Mutating a nanobody against UPF0235 protein TEU_07805

The target was UPF0235 protein TEU_07805, possibly a single domain of it, and the binder was a nanobody (VHH). All structures and outcomes here were computed, so they are predictions of binding and not measurements.

Target sequence: MGAKFLKDTKDGALLLIYVQPKAKKNGIEGVDEWRGRLKVRIQAPPVEGKANREVVKFFSKMLGADVEIVGGETSREKTLLIRGLSAEEVRKKLGL

Starting nanobody: EVQLVESGGGLVQAGGSLRLSCVASGIIISEHILAWYRQPPGNERDWVATIIDGGTVYADSVKGRFTVSRDNAKNTLYLQMNSLEPEDTATYYCWDKNSKIWGQGTLVTVSS

Predicted structure:
Amino acid sequence: MGAKFLKDTKDGALLLIYVQPKAKKNGIEGVDEWRGRLKVRIQAPPVEGKANREVVKFFSKMLGADVEIVGGETSREKTLLIRGLSAEEVRKKLGL
Amino acid sequence: EVQLVESGGGLVQAGGSLRLSCVASGIIISEHILAWYRQPPGNERDWVATIIDGGTVYADSVKGRFTVSRDNAKNTLYLQMNSLEPEDTATYYCWDKNSKIWGQGTLVTVSS
């Protein structure tokens, strides 16, 4: 059974995350199986798009891909589009 | 120019259902990332659902109750809302991420 937090699309992979801002450093904390989201701590305050920019930067660098938020811009429950990678490729790059 | 026009809002009792429509012009919806948002009275717009080619995703608060879909022949995005609760009361907007254009909104009022 595939991971609930990753889905293939024609343009890349959807990555479902749950963001905890105000962290001392960025990092992946694990999988929230109940929500079906990857838990992520982000070094940014939860205001005015700063967390969103840090999320995009963090995953773009980690995955070597263009990343954009396609859902949940004002929520801790965010959905990312990882362009040009499959869900499997993203899973491998995340070490999952 | 890009236009999105929502319709289908109205007054419904709790537990009821509504289907919202968003008719698009100036874009081909099958080639775009489209979303539904809602703005409760006196609050910020909240994300509801996104549809992209091959995938749909939902806010946790609406999972299992709402379904987003599209009819490419009619260039129309839909939001089927079931098991409505008073907390679903909001103005619902469709949004095209590619063009960054919002619709004008359709009001949904859920009474207890």
């Amino acid at each position: 059974m595939g991971a609930k937090f990753l889905k293939d699309t024609k343009d890349g992979a959807l990555l479902l995350i749950y963001v905890q801002p105000k962290a001392k450093k960025n990092g992946i904390e694990g999988v929230d199986e109940w929500r079906g989201r990857l838990k992520v701590r982000i070094q940014a305050p939860p205001v005015e798009g700063k967390a969103n920019r840090e999320v995009v930067k963090f995953f773009s660098k980690m995955l070597g891909a263009d990343v954009e938020i396609v859902g949940g811009e004002t929520s801790r429950e965010k959905t990312l589009l990882i362009r040009g990678l499959s869900a499997e490729e993203v899973r491998k790059k995340l070490g999952l | 120019e890009v236009q999105l026009v929502e319709s289908g809002g109205g007054l419904v009792q709790a537990g009821g259902s509504l289907r919202l429509s968003c008719v698009a012009s100036g874009i081909i919806i099958s080639e775009h990332i489209l979303a539904w948002y809602r703005q409760p009275p006196g609050n910020e717009r909240d994300w509801v659902a996104t549809i992209i080619d091959g995938g749909t995703v939902y806010a946790d608060s609406v999972k299992g109750r709402f379904t987003v879909s599209r009819d490419n022949a009619k260039n129309t995005l839909y939001l089927q809302m079931n098991s409505l609760e008073p907390e679903d009361t909001a103005t619902y907007y469709c949004w095209d991420k590619n063009s960054k254009i919002w619709g004008q909104g359709t009001l949904v009022t859920v009474s207890s």

The site lay mainly on the target's strands, where Leu14, Leu16, Val70 and Leu81 offered nonpolar surface among polar residues such as Lys7, Thr9, Glu68 and Thr79. Adjoining loops contributed Lys10, Gly72 and Glu73. Numbering is sequential along each chain and follows no antibody scheme. Every mutation was made in the binder, on the running best, which at first was the starting nanobody.

Trial 1 was Ile33Thr in CDR1, and scoring against the target placed it far below the running best. Ile33 had rested against the target's Val70, whereas the variant could not be positioned reliably. Threonine keeps the branched shape but is smaller and carries a hydroxyl, which probably suited this nonpolar contact poorly.

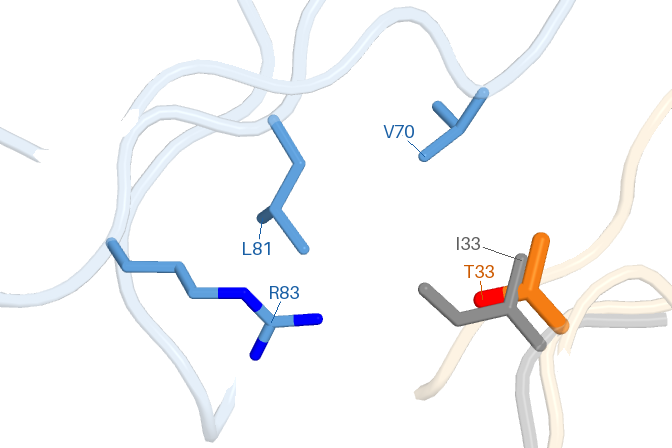
Ile33Thr near target Val70, Leu81 and Arg83, with the old side chain in gray, the new one in orange and target residues in blue. Only one of the repeated predictions is pictured each time, with dashes for its possible hydrogen bonds; the discussion ignores those that don't recur across predictions.

Trial 2 tested Ile33Met, and this variant was predicted to bind less strongly. Its placement on the target was also uncertain. Methionine is nonpolar but unbranched and flexible, so hydrophobicity alone apparently could not replace the fit of isoleucine against Val70.

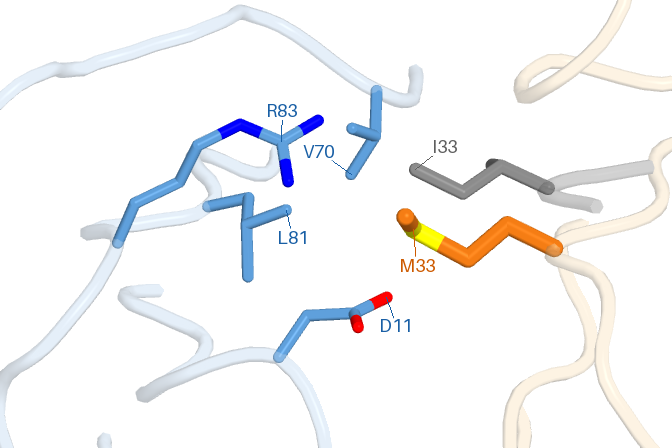
Ile33Met near target Asp11, Val70, Leu81 and Arg83.

Trial 3 moved to CDR2. With Asp53Val, the modelled association seemed to deteriorate sharply. Asp53 had lain against the target's Lys10, and the variant gave no dependable binding geometry. A branched, nonpolar side chain was plausibly a poor partner for this charged loop.

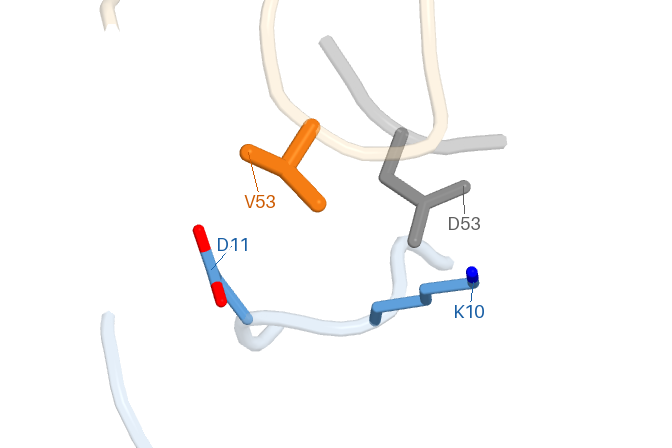
Asp53Val beside target Lys10 and Asp11.

In trial 4, Ile33Val on its own appeared to disfavor predicted binding. Again no trustworthy arrangement of the complex emerged. Valine is isoleucine less one carbon, which suggested that the full reach of the side chain toward the target's Val70 mattered.

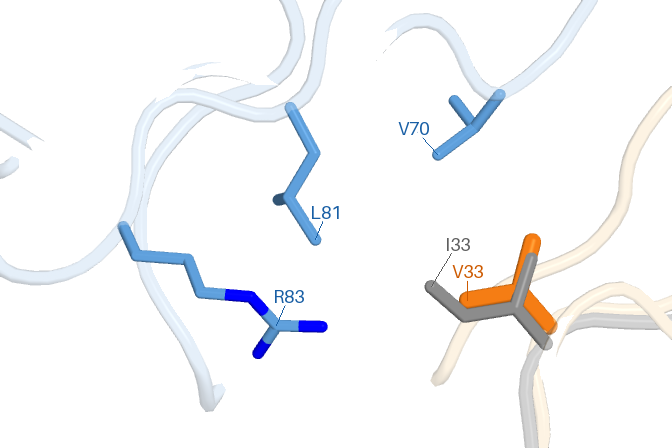
Ile33Val near target Val70, Leu81 and Arg83.

Trial 5 was Lys97His in CDR3, which the prediction placed above the running best. Lys97 had formed a salt bridge with the target's Glu68, hydrogen-bonded to the backbone of Ile69 and lain against Glu68 and Val70. His97 made a hydrogen bond to Glu68 and kept the Val70 contact. Elsewhere, binder Thr50 stopped pressing against Val70, and binder Asp60 lost its salt bridge to target Arg37. These losses do not explain a gain, though a compact ring may have served both neighbors with less flexibility to give up. His97 was carried forward.

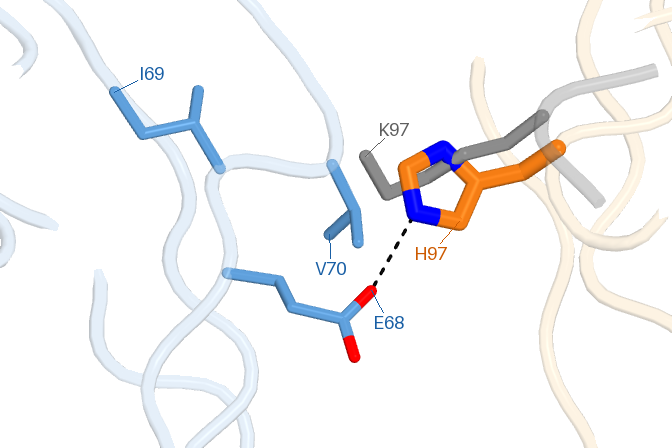
Lys97His beside target Glu68, Ile69 and Val70.

Trial 6 tested Ile52Val in CDR2, a variant expected to bind about as strongly. Ile52 had touched the target's Thr9, Leu14 and Leu81, while the shorter valine reached only Thr9. Losing the leucine contacts carried no clear cost, but with no gain either, Ile52 stayed.

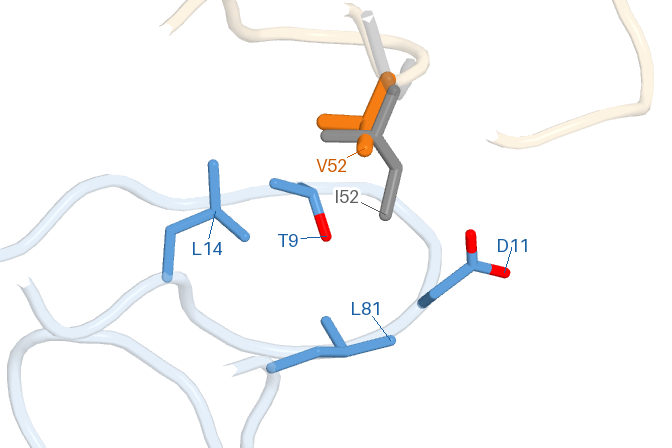
Ile52Val near target Thr9, Asp11, Leu14 and Leu81.

With Ser30Thr in CDR1, trial 7, the computed association seemed to hold. Both residues only grazed the target's Lys10, so the added methyl group probably had little to act on. Ser30 was retained.

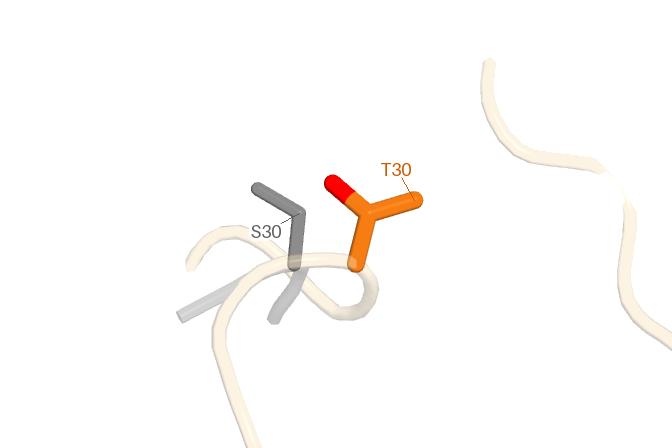
Ser30Thr, with no target residue close enough to be drawn.

In trial 8, Val57Met in CDR2 appeared to disfavor modelled binding. Val57 had sat against the target's Thr79. Methionine kept that contact and extended to Val70, and binder Lys100 gained a salt bridge to target Glu68. The added contacts do not account for the decline, which may reflect the cost of ordering a longer, more flexible chain.

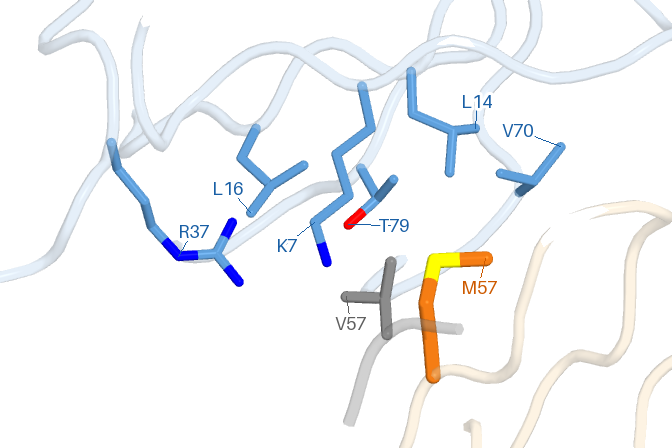
Val57Met among target Leu14, Leu16, Val70 and Thr79.

Trial 9 was Ile33Asn, and its predicted binding fell far below that of the running best. The variant could not be placed with any certainty. Both polar replacements at position 33 had now fared much worse, and both nonpolar ones less badly, consistent with a need for nonpolar character first and isoleucine's shape second.

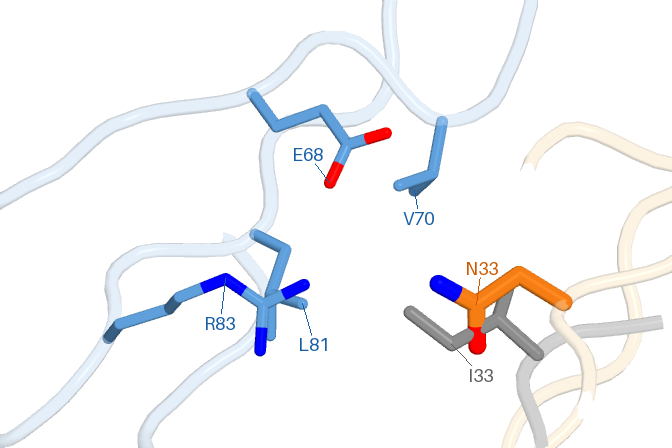
Ile33Asn near target Glu68, Val70, Leu81 and Arg83.

Trial 10 tested Thr50Arg in CDR2, and the variant was predicted to bind far less strongly. Thr50 had hydrogen-bonded to the backbone of the target's Val70, and with arginine the complex had no reliable geometry. A long, charged side chain probably could not fit where a short hydroxyl had met the strand, despite the acidic Glu73 nearby.

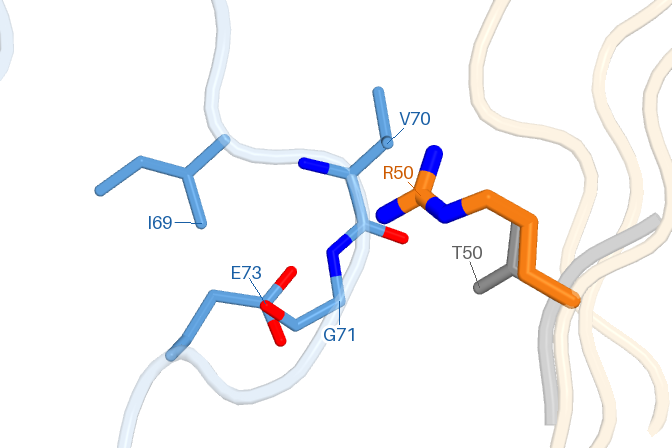
Thr50Arg, laid onto the earlier design's pose, near target Ile69, Val70, Gly71 and Glu73.

With Gly54Ala in CDR2, trial 11, the modelled association seemed to improve. Gly54 had only brushed the target's Asp8, whereas alanine lightly met Lys7, Asp8, Thr9 and Leu14. Neighboring binder Asp53 also gained contact with Thr9 and a hydrogen bond to the backbone of Lys10. The methyl group may have filled a little space and steadied the loop. Ala54 joined His97 in the running best.

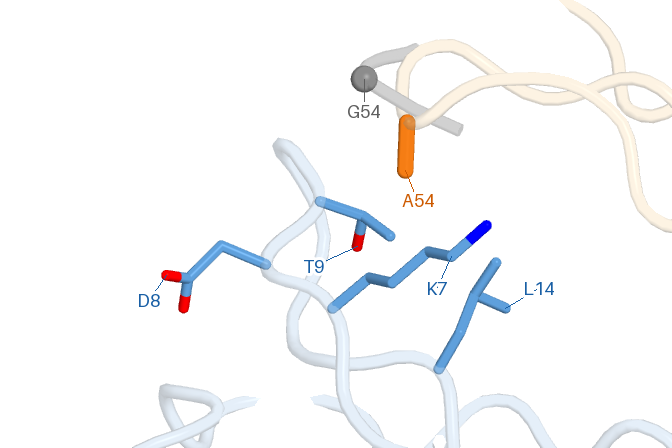
Gly54Ala beside target Lys7, Asp8, Thr9 and Leu14.

In trial 12, Asp53Ser by itself appeared to disfavor computed binding. Serine preserved the contact with the target's Lys10 and the hydrogen bond to its backbone, but no longer touched Thr9. The smaller size, or the loss of negative charge beside a lysine, may have contributed.

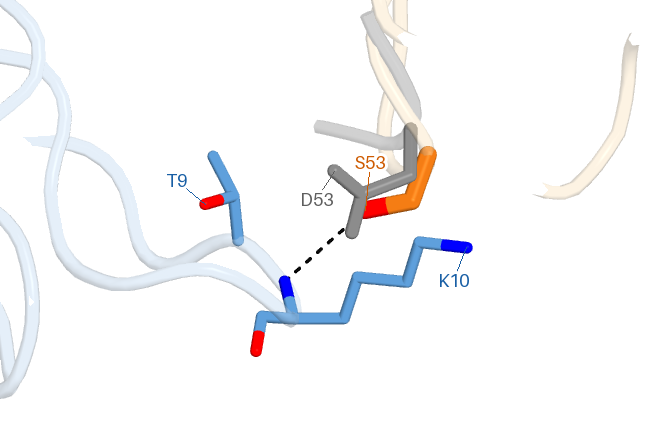
Asp53Ser beside target Thr9 and Lys10.

Trial 13 was His32Ser in CDR1, which the prediction put level with the running best. Neither residue made lasting contact with the target, which probably explains why such a different side chain changed so little. His32 remained.

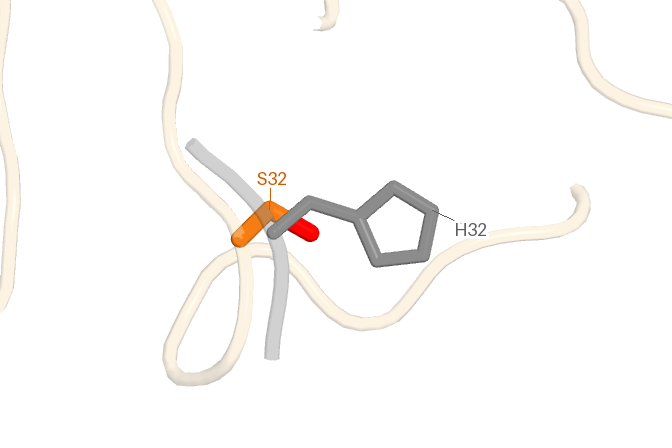
His32Ser, with no target residue near enough to be drawn.

Trial 14 tested Ala54Pro, and the variant was expected to bind about as strongly. Proline exchanged alanine's light touches for firmer contact with the target's Thr9. Binder Ser30 gained a backbone hydrogen bond to Lys10, and binder Ile52 gained contact with Leu81. Binder Asp53 lost Thr9 and now bonded to the Lys10 backbone through its own backbone, while binder Asp60 lost a salt bridge to target Arg35. Gains and losses apparently balanced, and Ala54 was kept.

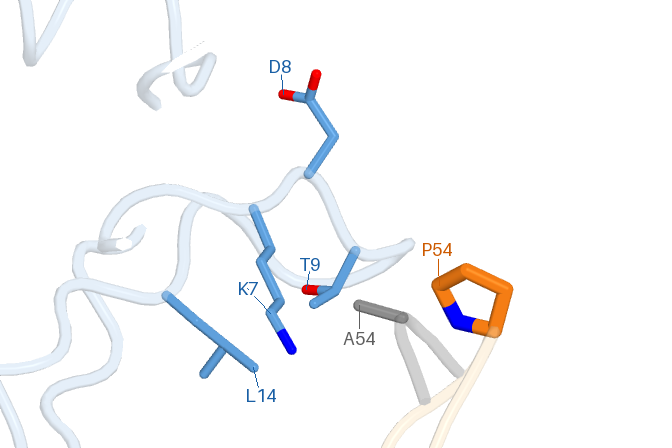
Ala54Pro beside target Lys7, Asp8, Thr9 and Leu14.

With Asp53Glu, trial 15, the predicted association seemed to deteriorate. Glutamate kept the charge, the contacts with the target's Thr9 and Lys10, and the hydrogen bond to the Lys10 backbone, so the contacts do not explain the result. Taken with valine and serine, it suggested that aspartate's short length and carboxylate were useful in combination.

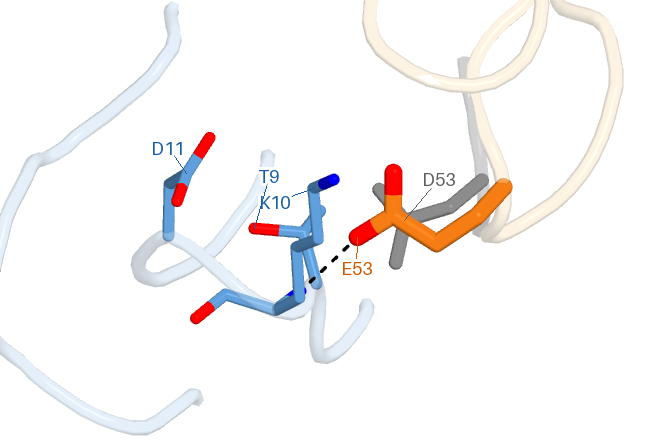
Asp53Glu beside target Thr9, Lys10 and Asp11.

In trial 16, His97Tyr appeared to disfavor modelled binding. Tyrosine still lay against the target's Val70, but traded the hydrogen bond with Glu68 for bonds to Glu73 and the Val70 backbone. Binder Lys100 gained a salt bridge to Glu68, while binder Asp53 lost its packing against Lys10 and Asp60 its bridge to Arg35. The larger ring may have shifted the binder enough to outweigh its new bonds.

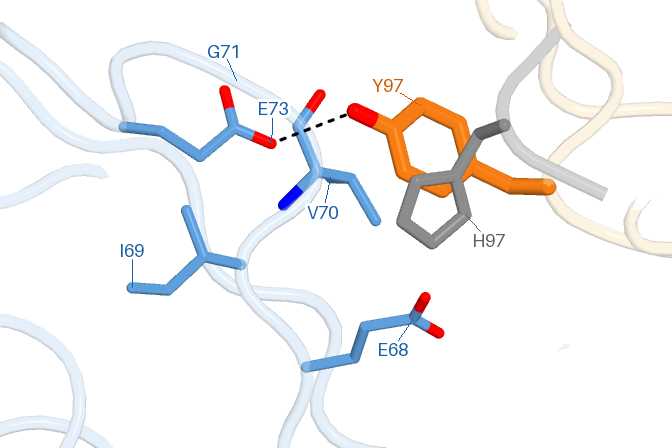
His97Tyr near target Glu68, Val70 and Glu73.

Trial 17 was Glu31Thr in CDR1, and its computed binding came out level with the running best. Glu31 had just skimmed the target's Lys10, and threonine made no persistent contact. So peripheral a charge apparently contributed little, and the mutation was not adopted.

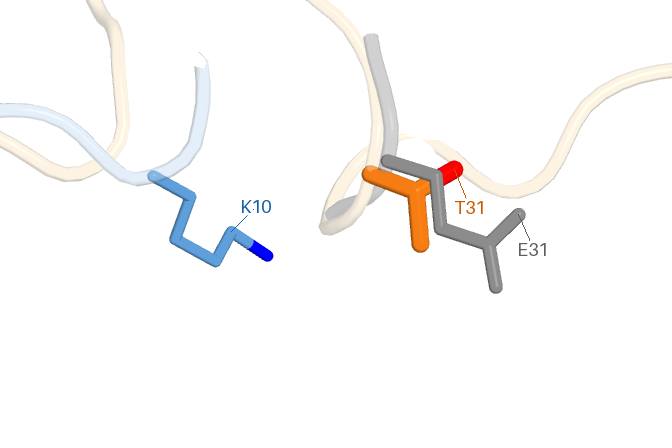
Glu31Thr near target Lys10.

Trial 18 tested Gly55Val in CDR2, and the variant was predicted to bind more strongly. Gly55 had made no stable contact, whereas valine settled against the target's Lys7, Thr9 and Leu14. Binder Val57 regained contact with Thr79, and binder Asp60 lost its salt bridge to Arg35. Valine probably covered nonpolar surface that glycine had left open, including the hydrocarbon portions of the lysine and threonine. Val55 was carried forward.

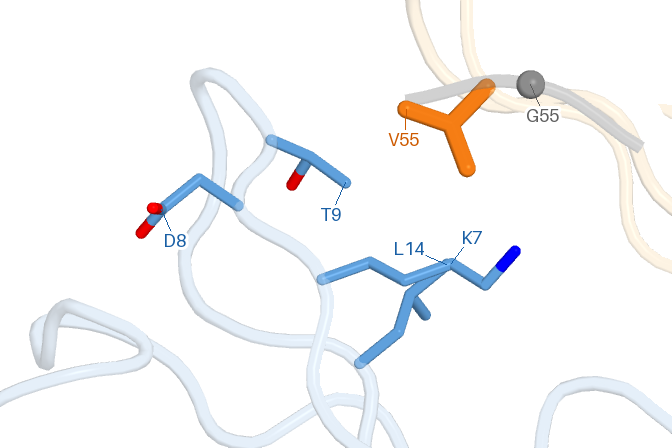
Gly55Val beside target Lys7, Asp8, Thr9 and Leu14.

Trial 19 repeated Ile52Val, now alongside Ala54 and Val55, and the modelled association seemed to hold. Valine touched the target's Thr9 and Leu14 but fell short of Leu81. As before, that reach appeared dispensable, and Ile52 stayed.

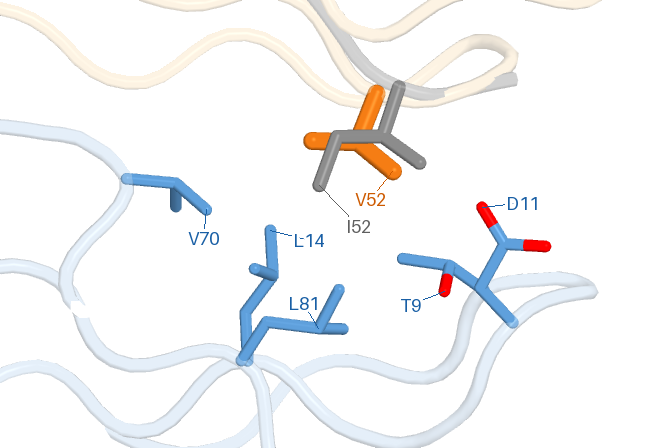
Ile52Val near target Thr9, Leu14, Val70 and Leu81.

The best design overall combined Gly54Ala, Gly55Val and Lys97His. Its predicted binding was far better than that of the starting nanobody, and its interface was modelled with confidence.

Final nanobody: EVQLVESGGGLVQAGGSLRLSCVASGIIISEHILAWYRQPPGNERDWVATIIDAVTVYADSVKGRFTVSRDNAKNTLYLQMNSLEPEDTATYYCWDHNSKIWGQGTLVTVSS

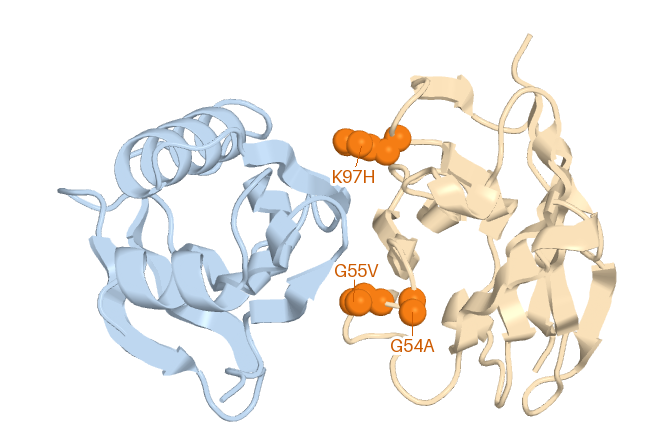
The whole final complex, with the target in pale blue, the binder in pale orange and the side chains that differ from the start as orange spheres.

On this target, the predictions favored a CDR2 fitted closely to the surface around Lys7, Thr9 and Leu14. In the binder, that meant isoleucine or valine at position 52, alanine or proline at 54, valine at 55, and valine over methionine at 57. Aspartate was preferred at 53, where it bonded to the backbone of the target's Lys10.

Around the target's Val70, the predictions favored binder Thr50 for its hydrogen bond to the strand and His97 for a compact ring that also bonded to Glu68. Isoleucine at 33 outperformed every replacement, although its Val70 contact was not evident in the final model. In the binder's framework, Tyr37 bonded to target Glu73 and Trp47 lay over Gly71 and Gly72, but neither was varied.

The predictions argued most strongly against polar residues at binder position 33, valine at 53 and arginine at 50, and were indifferent to the changes tried at 30 to 32. They also argued against trusting contacts alone, since longer side chains at 53, 57 and 97 kept or added interactions yet fared worse, while two of the improvements came with the loss of an Asp60 salt bridge.